The target is a DUF4468 domain-containing protein from Flavobacteriaceae, possibly a single domain of it. The site spans helical segments, a short strand with its adjoining loop, and the end of the chain. Our binder is a nanobody of 124 residues, numbered sequentially rather than by an antibody scheme.

Target sequence: MKIKQTITLIIILISATVSFAQSTDLDKDITEINILMKENGINNKYYTQLSVSDDKLIFENVGSQYKLKNTQKREITIEKIVLKKIKLTSTNRHNRTLTSTIEIKTKGKHIYNDALKGNYSNCFIFLKVKKEEVAETVQNKIIELITKLQA

Starting binder: QVQLVESGGGLVQAGGSLRLSCAASRRSFSYMAVAWFRQAPGKEREFVAKISSSGSSTTYGDSVKGRFTISRDNAEYLVYLQMDSLKPEDTAVYYCAAPYSYGVKREFSRSAYWGQGTQVTVSS

Co-folded model of the target and the binder:
Amino acid sequence: MKIKQTITLIIILISATVSFAQSTDLDKDITEINILMKENGINNKYYTQLSVSDDKLIFENVGSQYKLKNTQKREITIEKIVLKKIKLTSTNRHNRTLTSTIEIKTKGKHIYNDALKGNYSNCFIFLKVKKEEVAETVQNKIIELITKLQA
Amino acid sequence: QVQLVESGGGLVQAGGSLRLSCAASRRSFSYMAVAWFRQAPGKEREFVAKISSSGSSTTYGDSVKGRFTISRDNAEYLVYLQMDSLKPEDTAVYYCAAPYSYGVKREFSRSAYWGQGTQVTVSS
């Protein structure tokens, strides 16, 4: 009896909180971006993921390389992002790949860096791509997402 | 960030109809899924209906299926709940909600913008 009551209570709570998952354009957009960023991370273990929570655009580095510890999570106030200043820069590497950097800037210091416990006015998203066109696709999808969120 | 406002509640006789509206302070509302919930006195909040951002997918709670219809007008940034064949047990405060978290595998319904609610009272 008590086990059944516990299971019933858990099921009721879970059912009462059935979510909006997978029924929004925003979730689809973020999924597409995250697939591309994972495929074009430093490797399969170290890559960046994007999410949105309330008024924040969140970039989180997945995996742990010692030298990347200070950029684990950035929380960016969406309304403060200056879309026209989002910039892509790519640098050639030895193995015929590119390190591509997407710079995101805000008006004022509205980027919280959780590793540094501080607020900044820019941050960088790093990709390792075979062609710059892939990084441009990621940048354009991020711009489109932010445009929708600022609307 | 997003403010939601319900309207259209009121007093109605059993068997009657009401149409609730949910408006948002931001145009980004048209990219969001929306749900209606209700809460009667002394009860937990109950899921009523949800609609995808495009309007192409709808889901209803068992107690309202066949009587209530959720719809949206994205050009006007509105979501509606048409309530037909109302019963006294439909008496509740009705809330619209939209998730504020995306791209995460968590409980979206508990991480949502909520309106202040609109009272619906169904008399016998």

Every structure and outcome here is a computed prediction, untested by experiment. Each design is made from the best so far, the incumbent, and compared with it.

Q: Would M32K, Y102L and Y113R leave the binder binding the target any differently from the starting design?

A: Yes, more weakly, by prediction, and no reliable pose emerges. Binder Tyr102 in CDR3 lies against target Thr24, Leu26, Asp27 and Val52, and Tyr113 hydrogen-bonds to target Asp54, while Met32 in CDR1 only grazes the surface. Losing either tyrosine could matter. The start remains the incumbent.

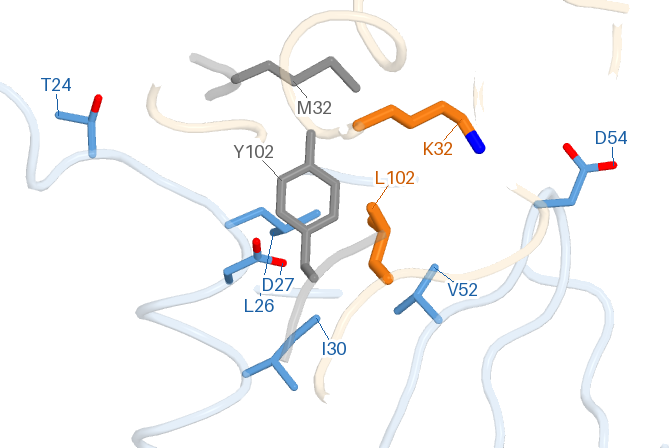
Y102L and M32K near target Thr24, Leu26, Asp27 and Val52, with old side chains gray, new ones orange and target residues blue. Throughout, dashed lines are the polar contacts of just the one model drawn; only those that persist from model to model count as bonds in the text.

Q: If we make G103Q, do we lose affinity?

A: Yes, predicted affinity falls. The backbone of binder Gly103 in CDR3 hydrogen-bonds to target Asp27. The glutamine variant cannot be placed reliably, so contacts do not explain the loss.

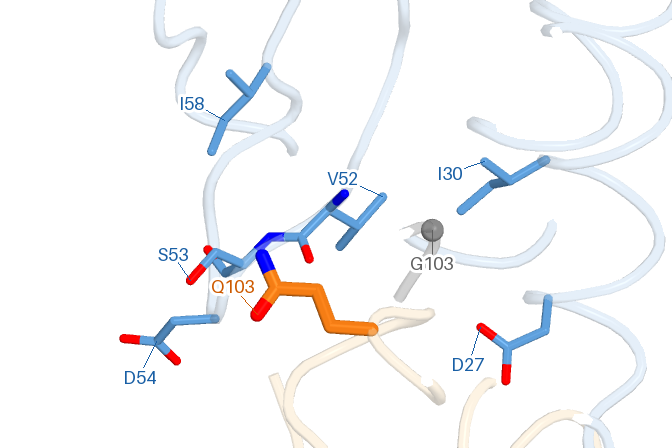
G103Q overlaid on the earlier pose, near target Asp27, Ile30 and Val52.

Q: What is the effect of R27F with S109T on binding?

A: Unfavourable: modelled binding suffers, and the pose is uncertain. Binder Arg27 in CDR1 rests on the target's terminal Ala151, whereas Ser109 in CDR3 merely brushes target residues 16 to 19. The arginine seems the likelier loss, though neither substitution is isolated.

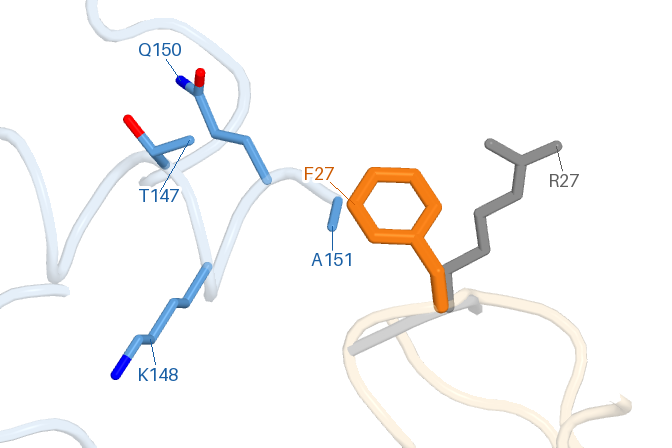
R27F overlaid on the earlier pose, near target Lys148, Gln150 and Ala151.

Q: Would Y31I and S101Y change how the binder holds the target?

A: Yes, it is predicted to bind more weakly, without a clear pose. Binder Tyr31 in CDR1 covers target Leu26 and Lys148, and Ser101 in CDR3 hydrogen-bonds to target Ser53. Shrinking one and enlarging the other may spoil either contact.

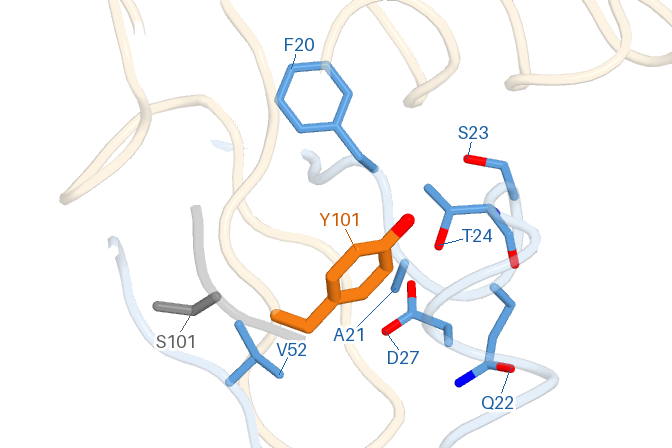
S101Y overlaid on the earlier pose, near target Ser23, Thr24, Asp27 and Val52.

Q: If we make S53T, Y102H and G103F, do we lose affinity?

A: Yes, computed affinity falls, and placement is unreliable. Binder Ser53 in CDR2 bonds to the backbone of target Ser23 and Asp25. Threonine adds a branch there, while the CDR3 substitutions may disturb the hold on target Val52 and Asp27. We cannot apportion the blame.

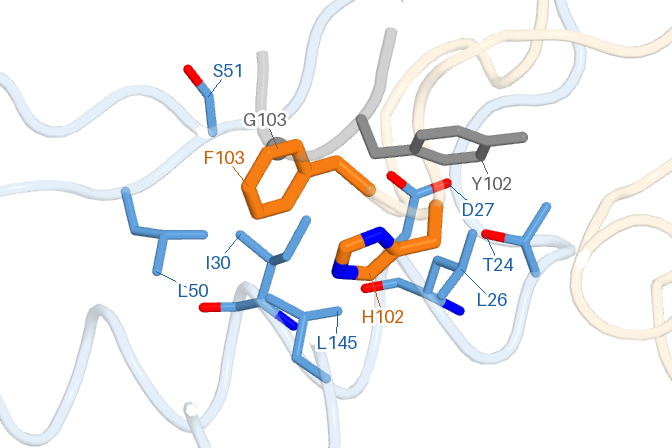
Y102H and G103F overlaid on the earlier pose, near target Leu26, Asp27 and Ile30.

Q: How would you characterise the effect of S28N?

A: Favourable: predicted binding improves. Binder Ser28 in CDR1 touches target Leu149 and pairs backbone to backbone with Ala151. Asparagine keeps that pairing, rests against Ala151 and adds a hydrogen bond to the Leu149 backbone. Its longer amide seems suited to the exposed backbone at the chain's end. This becomes the incumbent.

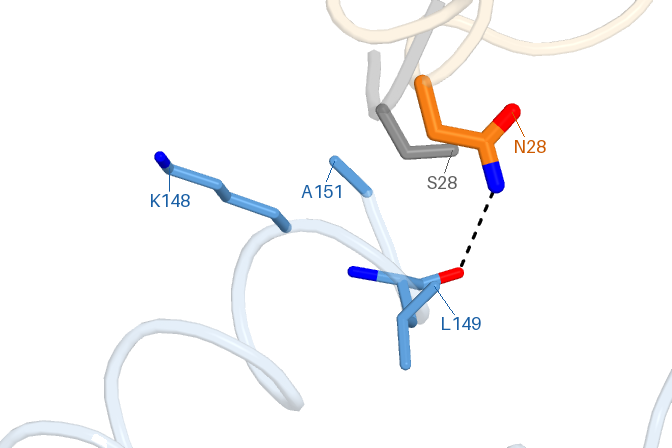
S28N beside target Lys148, Leu149 and Ala151.

Q: Would G103H bind any differently from the incumbent?

A: Yes, far more weakly in the prediction. Binder Gly103 still offers its backbone to target Asp27, and histidine yields no trustworthy pose. The ring may fit poorly, but the cause is unresolved.

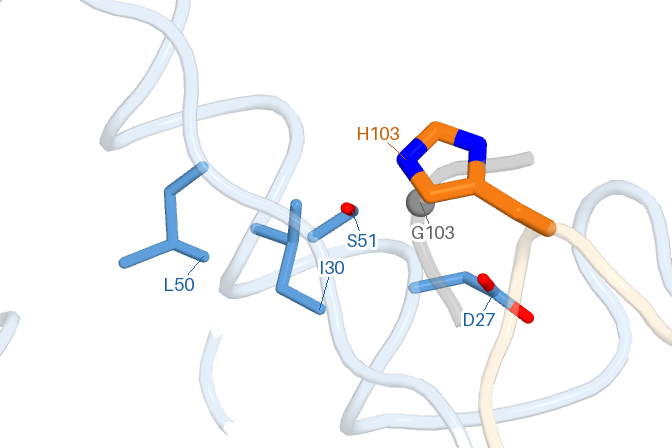
G103H overlaid on the earlier pose, near target Asp27, Ile30 and Ser51.

Q: If we make Y31T and F108D, do we lose affinity?

A: Yes, predicted affinity falls steeply, and the pose is unresolved. Threonine probably cannot span target Leu26 and Lys148 as binder Tyr31 does. Binder Phe108 has no lasting target contact in this incumbent, but a charge there might unsettle CDR3 itself.

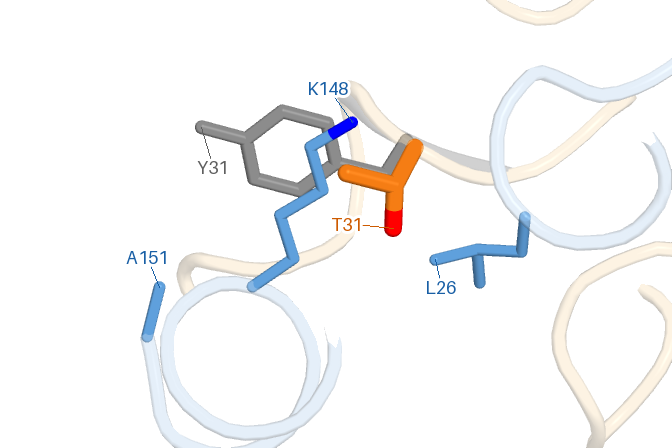
Y31T overlaid on the earlier pose, near target Leu26 and Lys148.

Q: What do R26G, R27Q and N28D do to binding?

A: Modelled binding suffers badly, with no dependable pose. Binder Arg26 forms a salt bridge with target Glu79 and bonds to the backbone of Gln150 and Ala151; Arg27 now only skims Ala151. CDR1 loses both arginines and trades the Asn28 amide for an acid, plausibly a poor match for Glu79 and the terminal carboxylate.

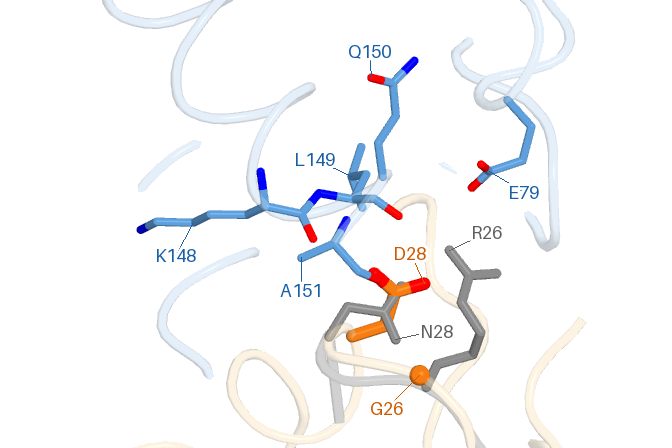
R26G and N28D overlaid on the earlier pose, near target Glu79, Leu149 and Ala151.

Q: Would N28G, R106L and F108D alter the binder's grip?

A: Yes, the predicted grip is much weaker, and its geometry uncertain. Glycine removes the binder amide that reaches target Leu149. In CDR3, Arg106 scarcely meets target Ser19 and Phe108 has no stable contact, so their replacements might act through the loop's shape.

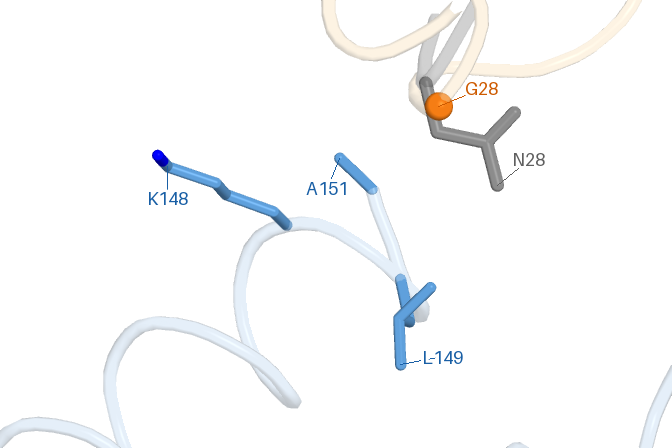
N28G overlaid on the earlier pose, near target Leu149 and Ala151.

Q: If we make P99R and Y100F, do we lose affinity?

A: No, we are predicted to gain it, and the pose shifts. In CDR3, Pro99 leans on target Phe20; Arg99 instead forms a salt bridge with target Asp54 and a hydrogen bond to target Ser53. Phe100 keeps the tyrosine's packing and backbone bond with Asp54, and also meets target Val52, Ile78 and Leu149, a greasy patch that plausibly prefers a ring without a hydroxyl.

Binder Gln1, Tyr102 and Tyr113 gain contacts with target Glu79, Ile30 and Asp55 respectively, while binder Ala33, Phe47 and Lys50 lose theirs with target Ser23, Val18 and Ser19. Both substitutions carry forward, sharing the credit.

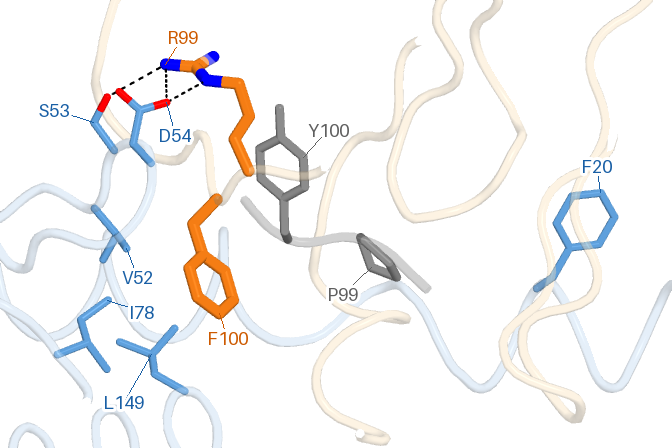
P99R and Y100F among target Val52, Ser53, Asp54, Ile78 and Leu149.

Q: Characterise the effect of R26S, R27S and V104A.

A: Unfavourable: computed binding suffers, in a different pose. Binder Ser26 makes no lasting contact, Ser27 leaves target Ala151 to graze Asp25, and Ala104 in CDR3 loses the valine's contact with target Ser51. Without its arginines, CDR1 seems to lose its anchor at Glu79 and the chain's end.

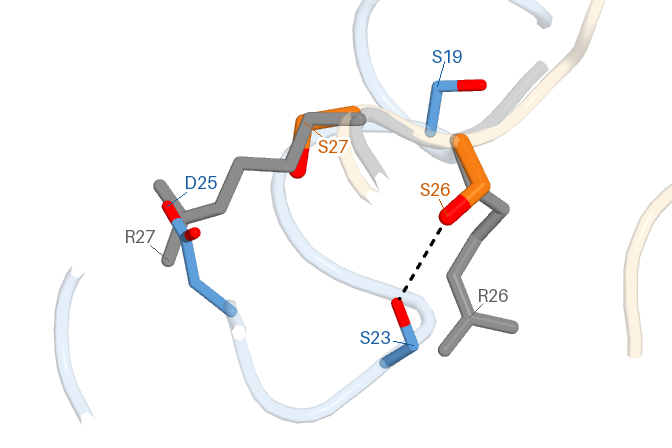
R26S and R27S, with the old binder overlaid on the new pose, near target Ser19, Ser23 and Asp25.

Q: Would N28L, F100W and Y102F bind differently from the incumbent?

A: Yes, far more weakly, by prediction, with no credible pose. Leucine cannot make the side-chain bond from binder Asn28 to target Leu149, tryptophan may crowd the Val52 and Ile78 patch, and binder Tyr102 loses its hydroxyl near target Asp27. Any of these could contribute.

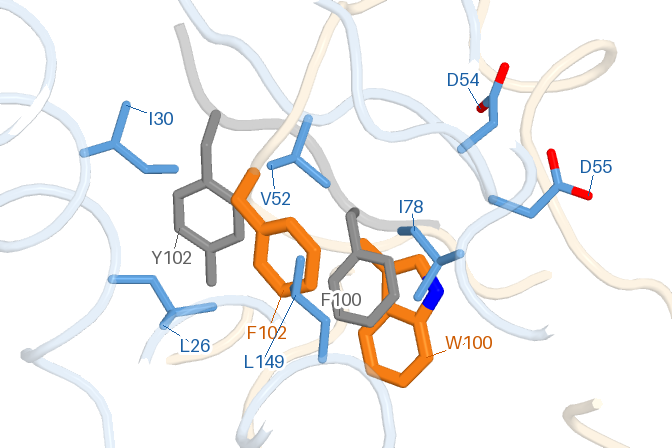
F100W and Y102F overlaid on the earlier pose, near target Leu26, Val52, Ile78 and Leu149.

Q: If we make A112S, do we lose affinity?

A: No, predicted affinity rises. Binder Ala112 in CDR3 simply rests against target Asp54 and Asp55. Serine hydrogen-bonds to Asp54, and binder Ser109 now does so too. A small hydroxyl apparently suits this acid better than a methyl, and we keep it.

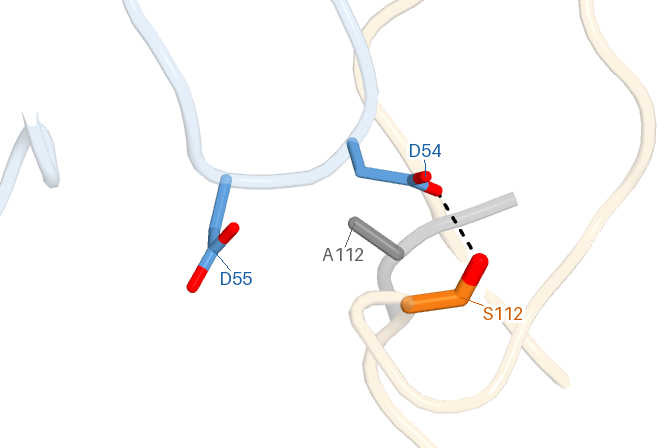
A112S beside target Asp54 and Asp55.

Q: What is the effect of S101N, G103Q and R106S together?

A: Favourable: modelled binding improves, and all three join the incumbent. Binder Gly103 hardly touches target Ser51, whereas Gln103 lies on target Ile30 and hydrogen-bonds to Thr31 and the Asp27 backbone. Ser106 replaces an arginine close to target Lys73, probably easing repulsion, and bonds to target Ser53, which binder Val104 now touches. Position 101 only brushes target Val52 either way.

G103Q alone was predicted to weaken the starting design, so its value seems to depend on the shifted pose or the other substitutions.

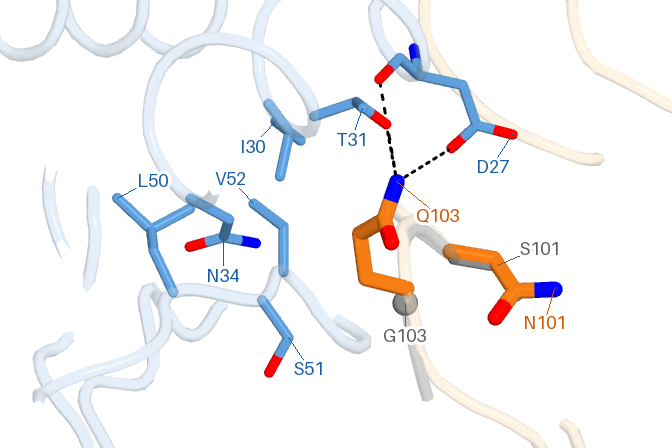
G103Q and S101N near target Asp27, Ile30, Thr31 and Val52.

Q: Would R27L leave binding any different?

A: Yes, it is predicted to be far weaker, with no settled pose. Binder Arg27 only rests on target Ala151, which hardly explains so large a loss. Its charge may complement the nearby terminal carboxylate, consistent with the setbacks whenever it is replaced.

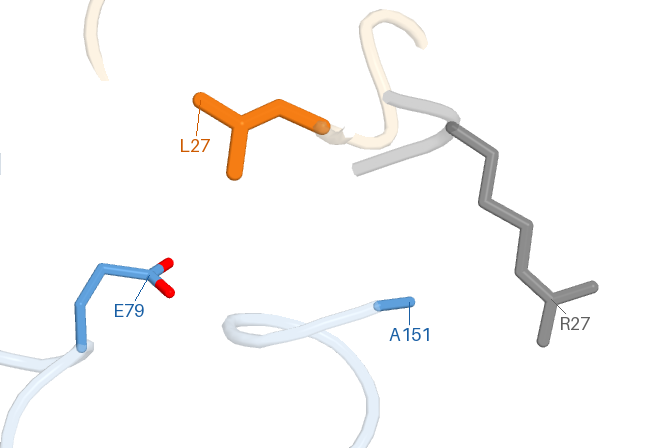
R27L overlaid on the earlier pose, near target Glu79 and Ala151.

Q: If we make R99H, do we lose affinity?

A: Yes, computed affinity falls. Binder His99 still touches and hydrogen-bonds to target Asp54, but the salt bridge and the bond to target Ser53 disappear, as does the contact of binder Gln1 with target Glu79. Arginine's reach and charge both appear useful.

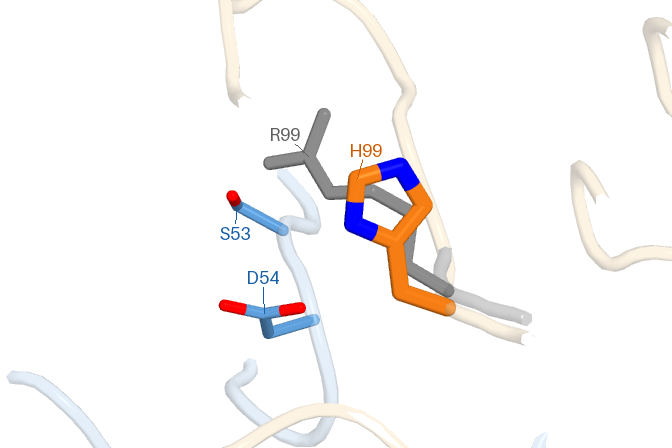
R99H beside target Ser53 and Asp54.

Q: Characterise the effect of S53N, R99P and S111I.

A: Strongly unfavourable: predicted binding suffers, and no convincing pose forms. Proline forfeits the salt bridge from binder Arg99 to target Asp54, and isoleucine puts a greasy branch where binder Ser111 touches that acid. Binder Ser53 also bonds to the target Thr24 backbone, so the causes are entangled.

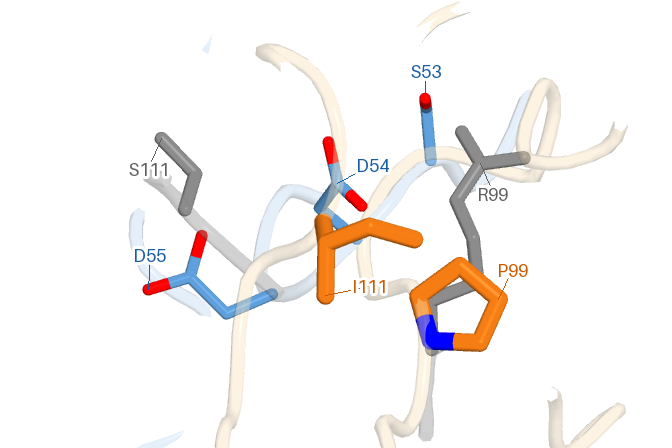
R99P and S111I overlaid on the earlier pose, near target Ser53, Asp54 and Asp55.

The best design overall carries S28N, P99R, Y100F, S101N, G103Q, R106S and A112S. It is predicted to bind far better than the start, with a confidently modelled interface.

Final binder: QVQLVESGGGLVQAGGSLRLSCAASRRNFSYMAVAWFRQAPGKEREFVAKISSSGSSTTYGDSVKGRFTISRDNAEYLVYLQMDSLKPEDTAVYYCAARFNYQVKSEFSRSSYWGQGTQVTVSS

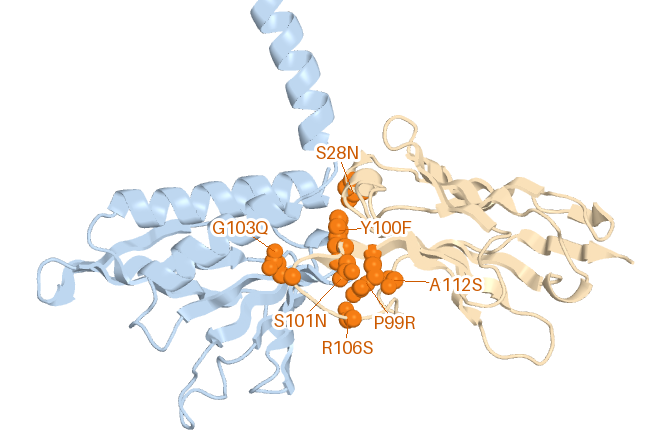
The final complex, with the target pale blue, the binder pale orange and side chains that differ from the start as orange spheres.

What, then, does this target want? In CDR1, the predictions favour arginines at binder positions 26 and 27 and asparagine at 28, holding target Glu79 and the chain's end, with Tyr31 across target Leu26 and Lys148. In CDR3, they favour Arg99 and small hydroxyls at 109 and 112 around target Asp54. Binder Phe100 covers the Val52, Ile78 and Leu149 patch, and Tyr102 packs on target Leu26 and Ile30 while pairing with the Val52 backbone. In this pose, binder Gln103 and Ser106 add hydrogen bonds to target Thr31 and Ser53.

The predictions argue against removing the arginines at 26, 27 and 99, or putting a ring at 103. Changing the aromatics at 31, 100 and 102 from these choices also looks risky, though that evidence comes only from combined substitutions.